User: How can an antibody grip a helical surface where arginines and acidic side chains crowd around small nonpolar patches? The target is RNA-free ribonuclease P from Hyperthermus butylicus.

Target: MAEARLQRLLRVYVLDTSALTDTRLRSLLGSGSLDEAVRRFAELIASVRIAYGVEVYMPPTVYEEARRFLLSNGVTVQSFEALAAWITIKPPTRHEIRIPASIVRDYVEEVRARLARGLRVAEEHVRRAFEAGGLYAAETASREARREKLGAIIRGLRERYREATRHGMLDSVEDLDAVLLALEVRGVLVSNDEGVRRFAEALGVISIDPPKFISVLQGLLRHSKTGGVAREEAHSTS

Starting Fv: VH: EVQLLESGGGLVQPGGSLRLSCAASGFTFSDYAMSWVRQAPGKGLEWVSAISGSGGYTYYADSVKGRFTISRDNSKNTLYLQMNSLRAEDTAVYYCARHYEGVDSYYFDYWGQGTLVTVSS VL: NFMLTQPHSVSESPGKTVTISCTRSSGDIASNYVQWYQQRPGSSPTTVIYEDNQRPSGVPDRFSGSIDSSSNSASLTISGLKTEDEADYYCQSYDYSDLVVFGGGTKLTVL

Predicted structure:
């Protein structure tokens, strides 16, 4: 199984949604449209699957999110289905996955720190609402004007709270599913999301961004085209 | 498709009056707050006035308060600016702008093409 | 009342990166959202950044916005400059008394 672990570093990948929605896909695959890029991506994945047994996985929640995005942005059903045929859709077996207690402890500490920052943001916006209320407490300000002003403060609070508590952090169960699946199948996580990658790496999951993923697969095919590694002393591209 | 079309600009003498209109289409007009923003020739943007979606609340820049009146007719999808006691410094292109509904940040997501008001003797 | 101060003009070569600053004279820049508008000669303004750092649909990701609380300023950054980016750029914010303020504008020249 140590041999299989090394093979998985080269042969097993898990995609999060960012791997399919990255705006660089068109240029990396030499395509004029997103639909063409998806078809070329499907061909790339199929080719490395056939030549090297490279497996590409995706949780169901990530699959549905990616499907909605791609179909909404001009990708045909035929092109998407061609891609999906080469991706294994598998939920992580959450009840059987083990995470070191130290990692959970570190995550809890980070959550607590971010909640404290969020509370300071809330306190600042309460103060702003109180000051604004003082200016509008007179009978001259209408109820609609006061309501609209309060709405603006609440929206500002929501935005600043999100920045303080969620930016650069694993903050969705969909992203967690991608990390857990990568841990379970001992695959490389493909993501451009910093929080997702940081959490994965804390668990010992290797992660790469989507451009690097494309480069790795293209490099594998160059070796395949030359009839295997023994014939070609030229090096991989990257 | 959201469209905003200003009209009613022209040449007027100092002390005169003018009424601007902005015809709105492609969205539920009454759901959106609206503003007038002006730009003097060769100058920057200056906010003039705002009105709530219902028309119940109006706001004015200090430079126009007491002289300009913003209003709307939601049955006609039209925003108005009544300009009285016009001064040379009111010379500008006047834009109609829609406030973004999801945010009370005074983000103006759609702008008209503008109508020119010239105040001179 | 507050003012938003922008440089009068900036210039840079195609393919390079430019940053346009917007400094708030009183009150905290982070307390109220900052918008950025682009205006080409003879045209109406269009939004390139709203709510400090958000891009409307159709605006390329080479446009980005940021806030620096230490200098009490907002910034618009345009990377990979193109000749079509040549325009006037305005920052805009507000206060809790519903006063809306635009910056003086910055003329971007792409040489």
């Amino acid at each position: 199984m140590a041999e299989a672990r090394l093979q998985r570093l080269l042969r097993v990948y898990v995609l999060d949604t960012s791997a399919l929605t990255d705006t660089r896909l068109r240029s990396l695959l030499g395509s004029g449209s997103l639909d063409e890029a998806v078809r070329r991506f499907a061909e790339l994945i199929a080719s490395v699957r056939i030549a090297y047994g490279v497996e590409v996985y995706m949780p169901p929640t990530v699959y549905e999110e990616a499907r909605r995005f791609l179909l909404s942005n001009g990708v045909t059903v035929q092109s998407f289905e061609a891609l999906a045929a080469w991706i294994t859709i598998k939920p992580p077996t959450r009840h059987e996955i083990r995470i070191p207690a130290s990692i959970v402890r570190d995550y809890v500490e980070e959550v607590r720190a971010r909640l404290a920052r969020g509370l300071r943001v809330a306190e600042e916006h309460v103060r702003r609402a109180f000051e604004a209320g003082g200016l509008y407490a007179a009978e001259t300000a209408s109820r609609e004007a006061r309501r609209e002003k309060l709405g603006a403060i609440i929206r500002g609070l929501r935005e600043r709270y999100r920045e303080a508590t969620r930016h650069g952090m694993l903050d969705s169960v969909e992203d967690l599913d991608a990390v857990l699946l990568a841990l379970e199948v001992r695959g490389v996580l493909v993501s451009n999301d910093e929080g997702v990658r940081r959490f994965a790496e804390a668990l010992g999951v290797i992660s790469i961004d989507p451009p690097k993923f494309i480069s790795v697969l293209q490099g594998l095919l160059r070796h395949s085209k030359t009839g295997g590694v023994a014939r070609e002393e030229a090096h991989s591209t990257s | 498709e959201v469209q905003l079309l200003e009209s009613g600009g022209g040449l007027v003498q100092p002390g005169g009056s003018l009424r601007l209109s902005c015809a709105a289409s492609g969205f539920t007009f009454s759901d959106y707050a609206m503003s007038w923003v002006r730009q003097a020739p060769g100058k920057g943007l200056e906010w003039v006035s705002a009105i709530s979606g219902s028309g119940g609340y109006t706001y004015y820049a200090d430079s126009v308060k007491g002289r300009f009146t913003i209003s709307r007719d939601n049955s006609k999808n039209t925003l108005y600016l009544q300009m009285n006691s016009l001064r040379a410094e009111d010379t500008a292109v006047y834009y109609c702008a829609r406030h973004y509904e999801g945010v009370d940040s005074y983000y103006f997501d759609y702008w008209g093409q503008g109508t020119l008001v010239t105040v001179s003797s | 009342n507050f003012m938003l101060t922008q440089p009068h003009s900036v210039s840079e070569s195609p393919g390079k990166t430019v940053t346009i600053s917007c400094t708030r004279s009183s009150g905290d820049i982070a307390s109220n959202y900052v918008q950025w508008y682009q205006q080409r000669p003879g045209s109406s303004p269009t939004t390139v950044i709203y709510e400090d750092n958000q891009r409307p649909s159709g605006v390329p990701d080479r446009f980005s916005g940021s806030i620096d609380s230490s200098s009490n300023s907002a910034s618009l950054t345009i990377s990979g400059l193109k000749t079509e980016d040549e325009a006037d750029y305005y920052c805009q914010s507000y206060d809790y008394s519903d006063l809306v303020v635009f910056g003086g504008g910055t003329k971007l020249t792409v040489l």

Reply: It has to accommodate both kinds of charge while making up for the water it displaces. The structures and binding effects here are model predictions, so experiments might show something different. HC and LC mark the antibody's heavy and light chains, each numbered sequentially.

User: What comes of LC D to S at position 28, N to D at 53 and D to N at 98?

Reply: This variant is expected to be just as poor a binder as the start, which stays. The changes alter charge in all three LC loops, but neither design settles into a reliable pose.

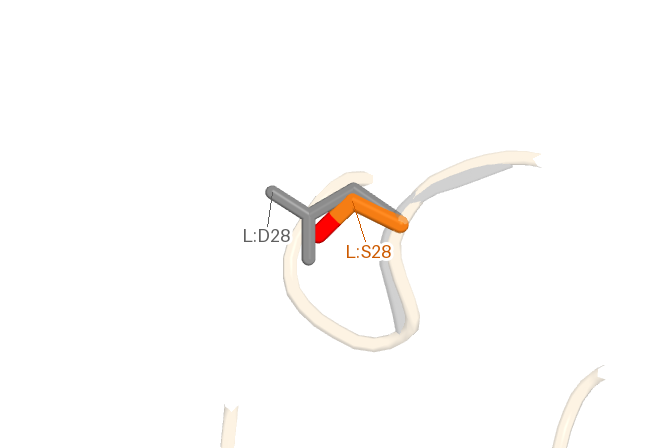
LC D to S at 28, with no target residue near enough to draw; close-ups show old side chains gray, new ones orange and target residues blue. Here and below, any dashes link polar atoms that lie close in one sampled model; only those that persist from model to model count as bonds in the text.

User: And HC S to D at position 105 with LC D to S at 28?

Reply: Predicted binding is equally poor, so neither change is kept. Moving a negative charge from CDR-L1 to CDR-H3 still gives no dependable placement.

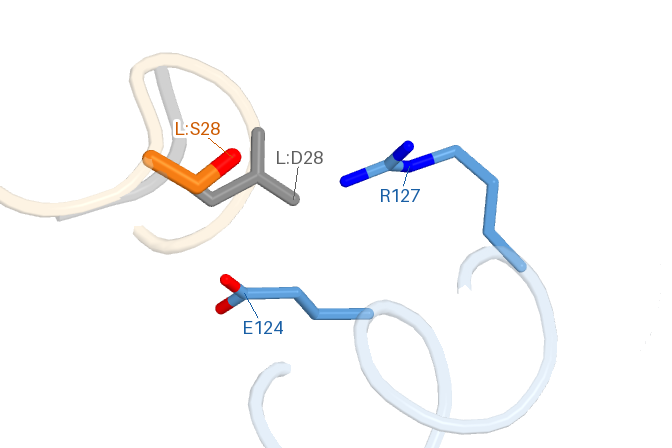
LC D to S at 28, with target E124 and R127.

User: What about HC S to K at position 52, Y to S at 100 and S to D at 105?

Reply: This is expected to be a far stronger binder and becomes the best design so far. A credible pose appears, with HC K52 in CDR-H2 lying against target D106 and E110, an acidic pair that plausibly suits lysine. HC S100 and D105 in CDR-H3 make no lasting contact, though the credit cannot be divided among the three.

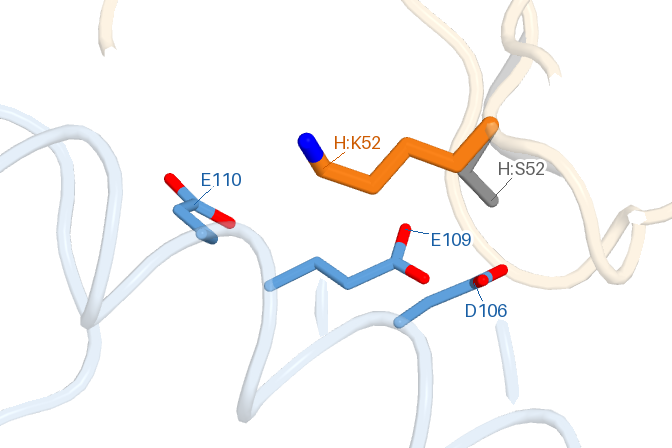
HC S to K at 52, with target D106, E109 and E110.

User: From there, HC G to H at position 56 and LC Y to W at 33?

Reply: A far weaker binder is expected, and both are dropped. Beforehand, the HC G56 backbone hydrogen-bonds to target D106 and LC Y33 rests against target R120; afterward, no reliable pose remains. Either larger side chain might crowd the interface.

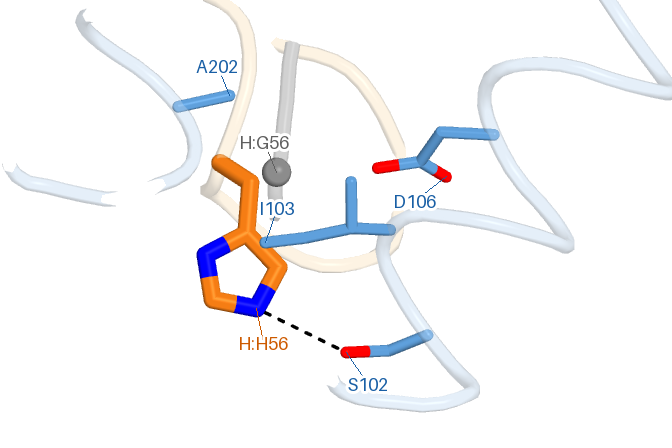
HC G to H at 56, with target S102, I103, D106 and A202.

User: How about HC T to K at position 58, HC D to R at 104 and LC S to D at 31?

Reply: The variant is expected to be a stronger binder, and all three carry forward. LC S31 only grazes target R120 and V121, whereas D31 makes a backbone hydrogen bond to R120 and a salt bridge with R160. That pairing may help, but it is not tested alone. HC 58 brushes target R198 either way, and HC 104 gives up its packing against target A113 and A116. Elsewhere, HC V103 meets target R112, and LC A30 meets target E124.

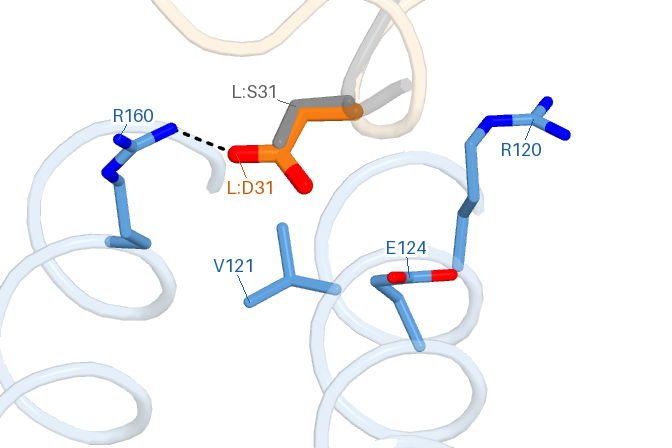
LC S to D at 31, with target R120, V121, E124 and R160.

User: What does HC Y to W at position 57 do?

Reply: It is expected to make a weaker binder, so tyrosine stays. This CDR-H2 ring lies against target D106, Y107, R198, F199 and A202. Tryptophan keeps those and adds I103, but hydrogen bonds from HC Y59 to target E110 and LC D31 to target R120 disappear. The bulkier ring may shift how the antibody sits.

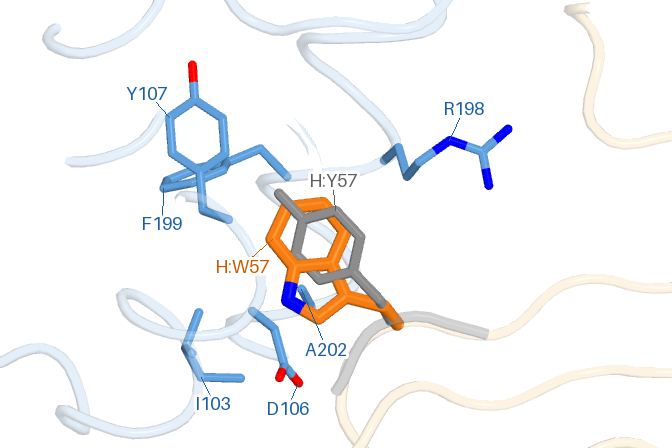
HC Y to W at 57, with target I103, D106, Y107, R198, F199 and A202.

User: And HC Y to F at position 57, HC H to D at 99 and LC G to K at 27?

Reply: Expected binding is about the same, and none is kept. HC F57 trades target Y107 for I103, HC 99 makes no stable contact either way, and LC K27 just reaches target R160 and E163. Hydrogen bonds to target E110 and H167 go, as does HC V103's packing against target A116, without evident net cost.

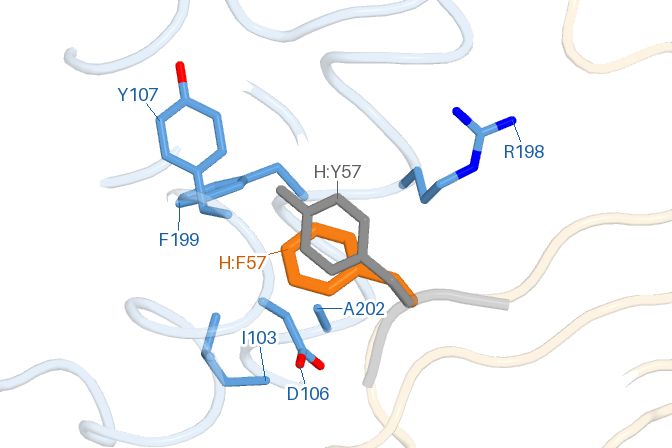
HC Y to F at 57, with target I103, D106, Y107, R198, F199 and A202.

User: What about HC G to R at position 53?

Reply: A comparable binder is predicted, so glycine remains. Where glycine skims target D106, arginine forms a salt bridge with E109 but approaches the positive R105. HC D31 loses its bridge to that arginine and HC K52 loses its packing, while CDR-L1 gains contacts with target R120 and R160. The gains and losses may cancel.

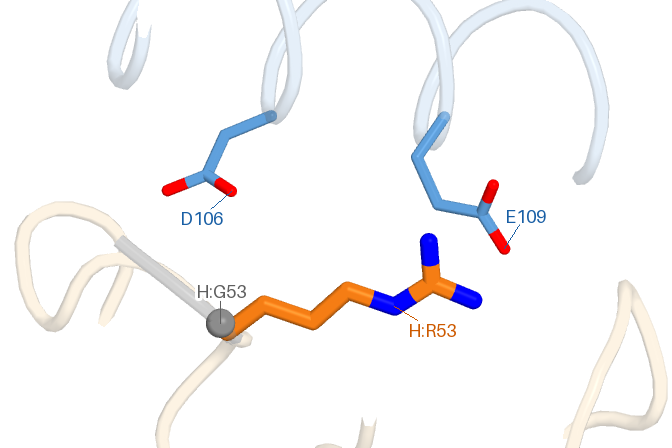
HC G to R at 53, with target D106 and E109.

User: And LC Y to W at position 96?

Reply: This is expected to be a similar binder, and tyrosine is retained. Both rings in CDR-L3 lie against target R117, E163 and A164. Tryptophan adds target V121 but loses a backbone hydrogen bond to R114, apparently an even trade.

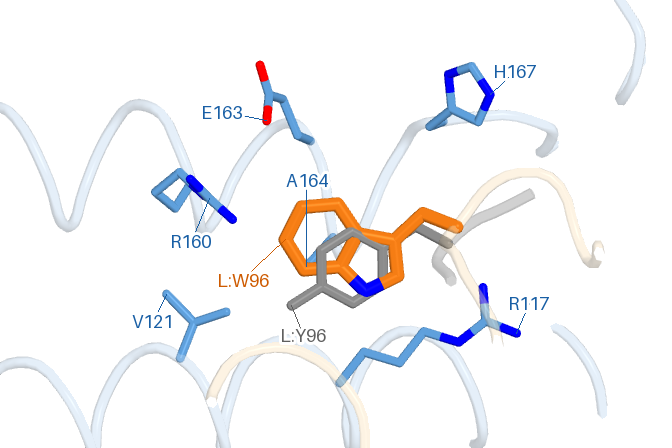
LC Y to W at 96, with target R117, V121, R160, E163, A164 and H167.

User: What follows from HC S to P at position 100 with LC G to K at 27?

Reply: The pair is expected to give a stronger binder, now the best design so far. Unlike glycine, LC K27 engages the target, forming a salt bridge with E163 and lying along R160 despite their like charges. HC 100 still has no stable contact, but proline may stiffen CDR-H3. LC D28 and Y94 gain packing against target R128 and R117 respectively, while hydrogen bonds to target R120 and H167 and LC D98's bridge to R117 are lost.

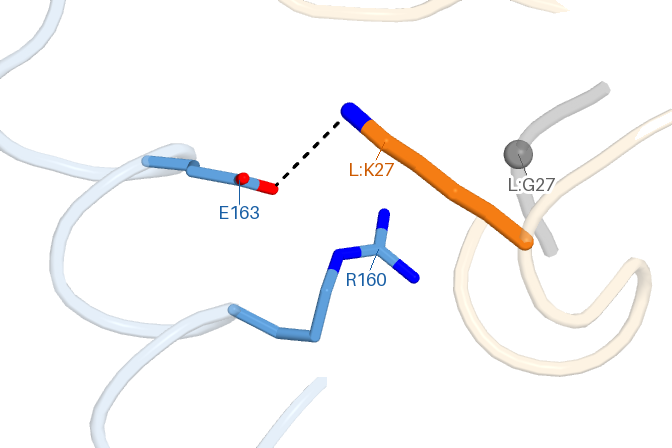
LC G to K at 27, with target R160 and E163.

User: How does HC Y to F at position 57 fare alone?

Reply: Predicted binding hardly moves, and tyrosine stays. The ring again swaps target Y107 for I103, HC Y59 loses its hydrogen bond to target E110, and LC K27 stops packing against target R160. The hydroxyl appears dispensable.

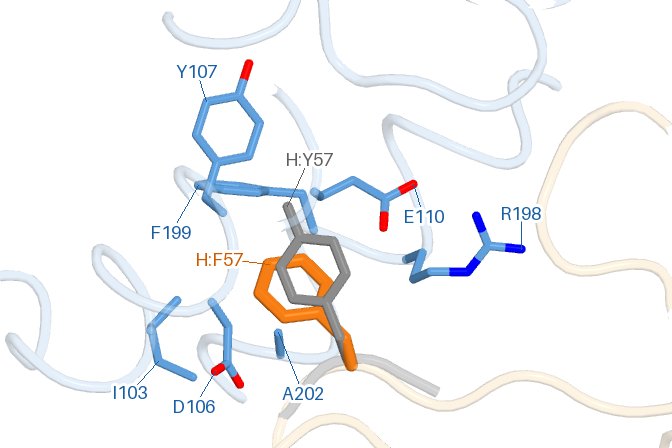
HC Y to F at 57, with target I103, D106, Y107, E110, R198, F199 and A202.

User: What about HC P to S at position 100, LC K to G at 27 and LC D to E at 98?

Reply: This variant is expected to be a weaker binder and is set aside. The longer LC E98 forms salt bridges with target R114 and R117, which D98 lacks here, but sits near the negative E110. LC G27 cannot bridge to target E163, and contacts from LC D28 and D31 to target R128 vanish, along with LC Y94's packing. The new bridges seemingly fail to compensate.

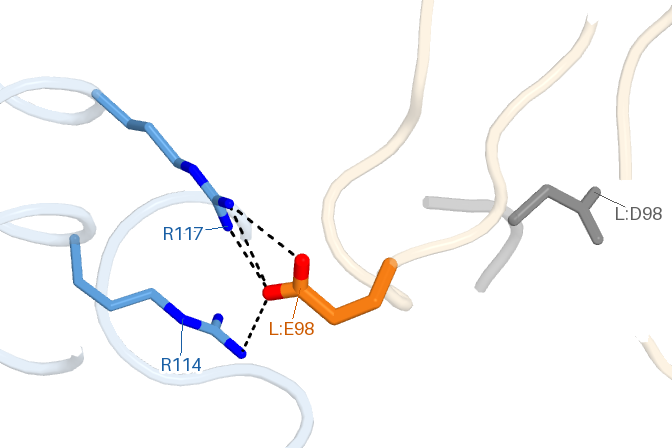
LC D to E at 98, with target R114 and R117.

User: And HC P to S at position 100, HC V to I at 103 and LC K to G at 27?

Reply: A weaker binder is expected, so none carries forward. HC V103 covers target R112, A113 and A116, while the larger isoleucine misses A113. LC 27 loses its contacts, and LC D28 and Y94 lose their packing, although other contacts form with target R117 and H167. With two reversions alongside it, isoleucine cannot be singled out.

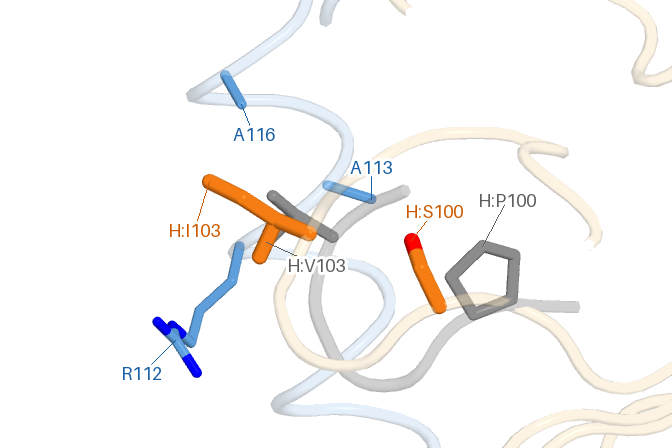
HC V to I at 103 and P to S at 100, with target R112, A113 and A116.

User: What does HC P to S at position 100 do by itself?

Reply: It is expected to yield a weaker binder, so proline stays. Neither residue holds a target contact, so the effect is presumably indirect, perhaps through loop shape. With serine, LC D31 loses its bridge to target R128 and LC Y94 leaves target R117, while LC S97 and D98 regain bonds to target H167 and R117.

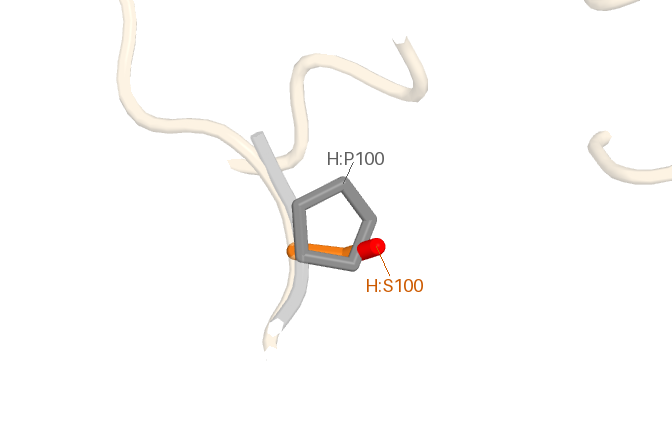
HC P to S at 100, with no target residue near enough to draw.

User: Which design comes out best, and what does this target want?

Reply: The best carries HC K52, K58, P100, R104 and D105 with LC K27 and D31. It is expected to be a far stronger binder than the start, with moderate confidence in its interface.

Final Fv: VH: EVQLLESGGGLVQPGGSLRLSCAASGFTFSDYAMSWVRQAPGKGLEWVSAIKGSGGYKYYADSVKGRFTISRDNSKNTLYLQMNSLRAEDTAVYYCARHPEGVRDYYFDYWGQGTLVTVSS VL: NFMLTQPHSVSESPGKTVTISCTRSSKDIADNYVQWYQQRPGSSPTTVIYEDNQRPSGVPDRFSGSIDSSSNSASLTISGLKTEDEADYYCQSYDYSDLVVFGGGTKLTVL

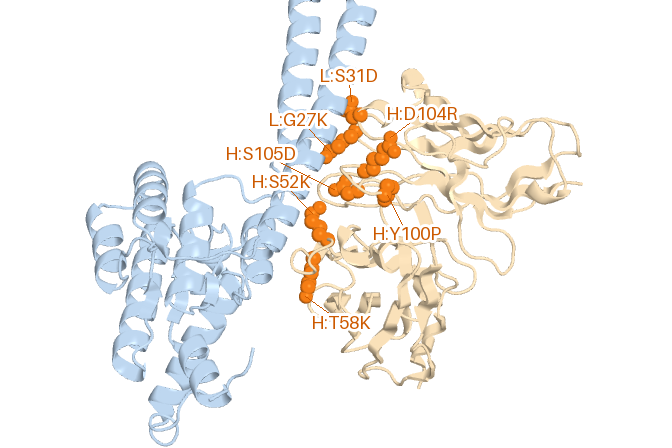
The final complex, with the target pale blue, the binder pale orange and side chains that differ from the start as orange spheres.

The predictions favor locally matched charges: lysines at HC 52 and LC 27 facing target E110 and E163, and acids at HC 105 and LC 28, 31 and 52 facing the target's R117, R120, R128 and R160. Most of these pairings are not tested individually.

For packing, they favor tyrosine or phenylalanine at HC 57, a compact nonpolar residue at HC 103, and aromatic rings at LC 33, 94 and 96 against target arginines. Proline at HC 100 helps without a direct contact. They disfavor tryptophan at HC 57, a return to serine at HC 100, and HC H56 combined with LC W33. Extra salt bridges beside like charges, as with HC R53, bring no assured gain.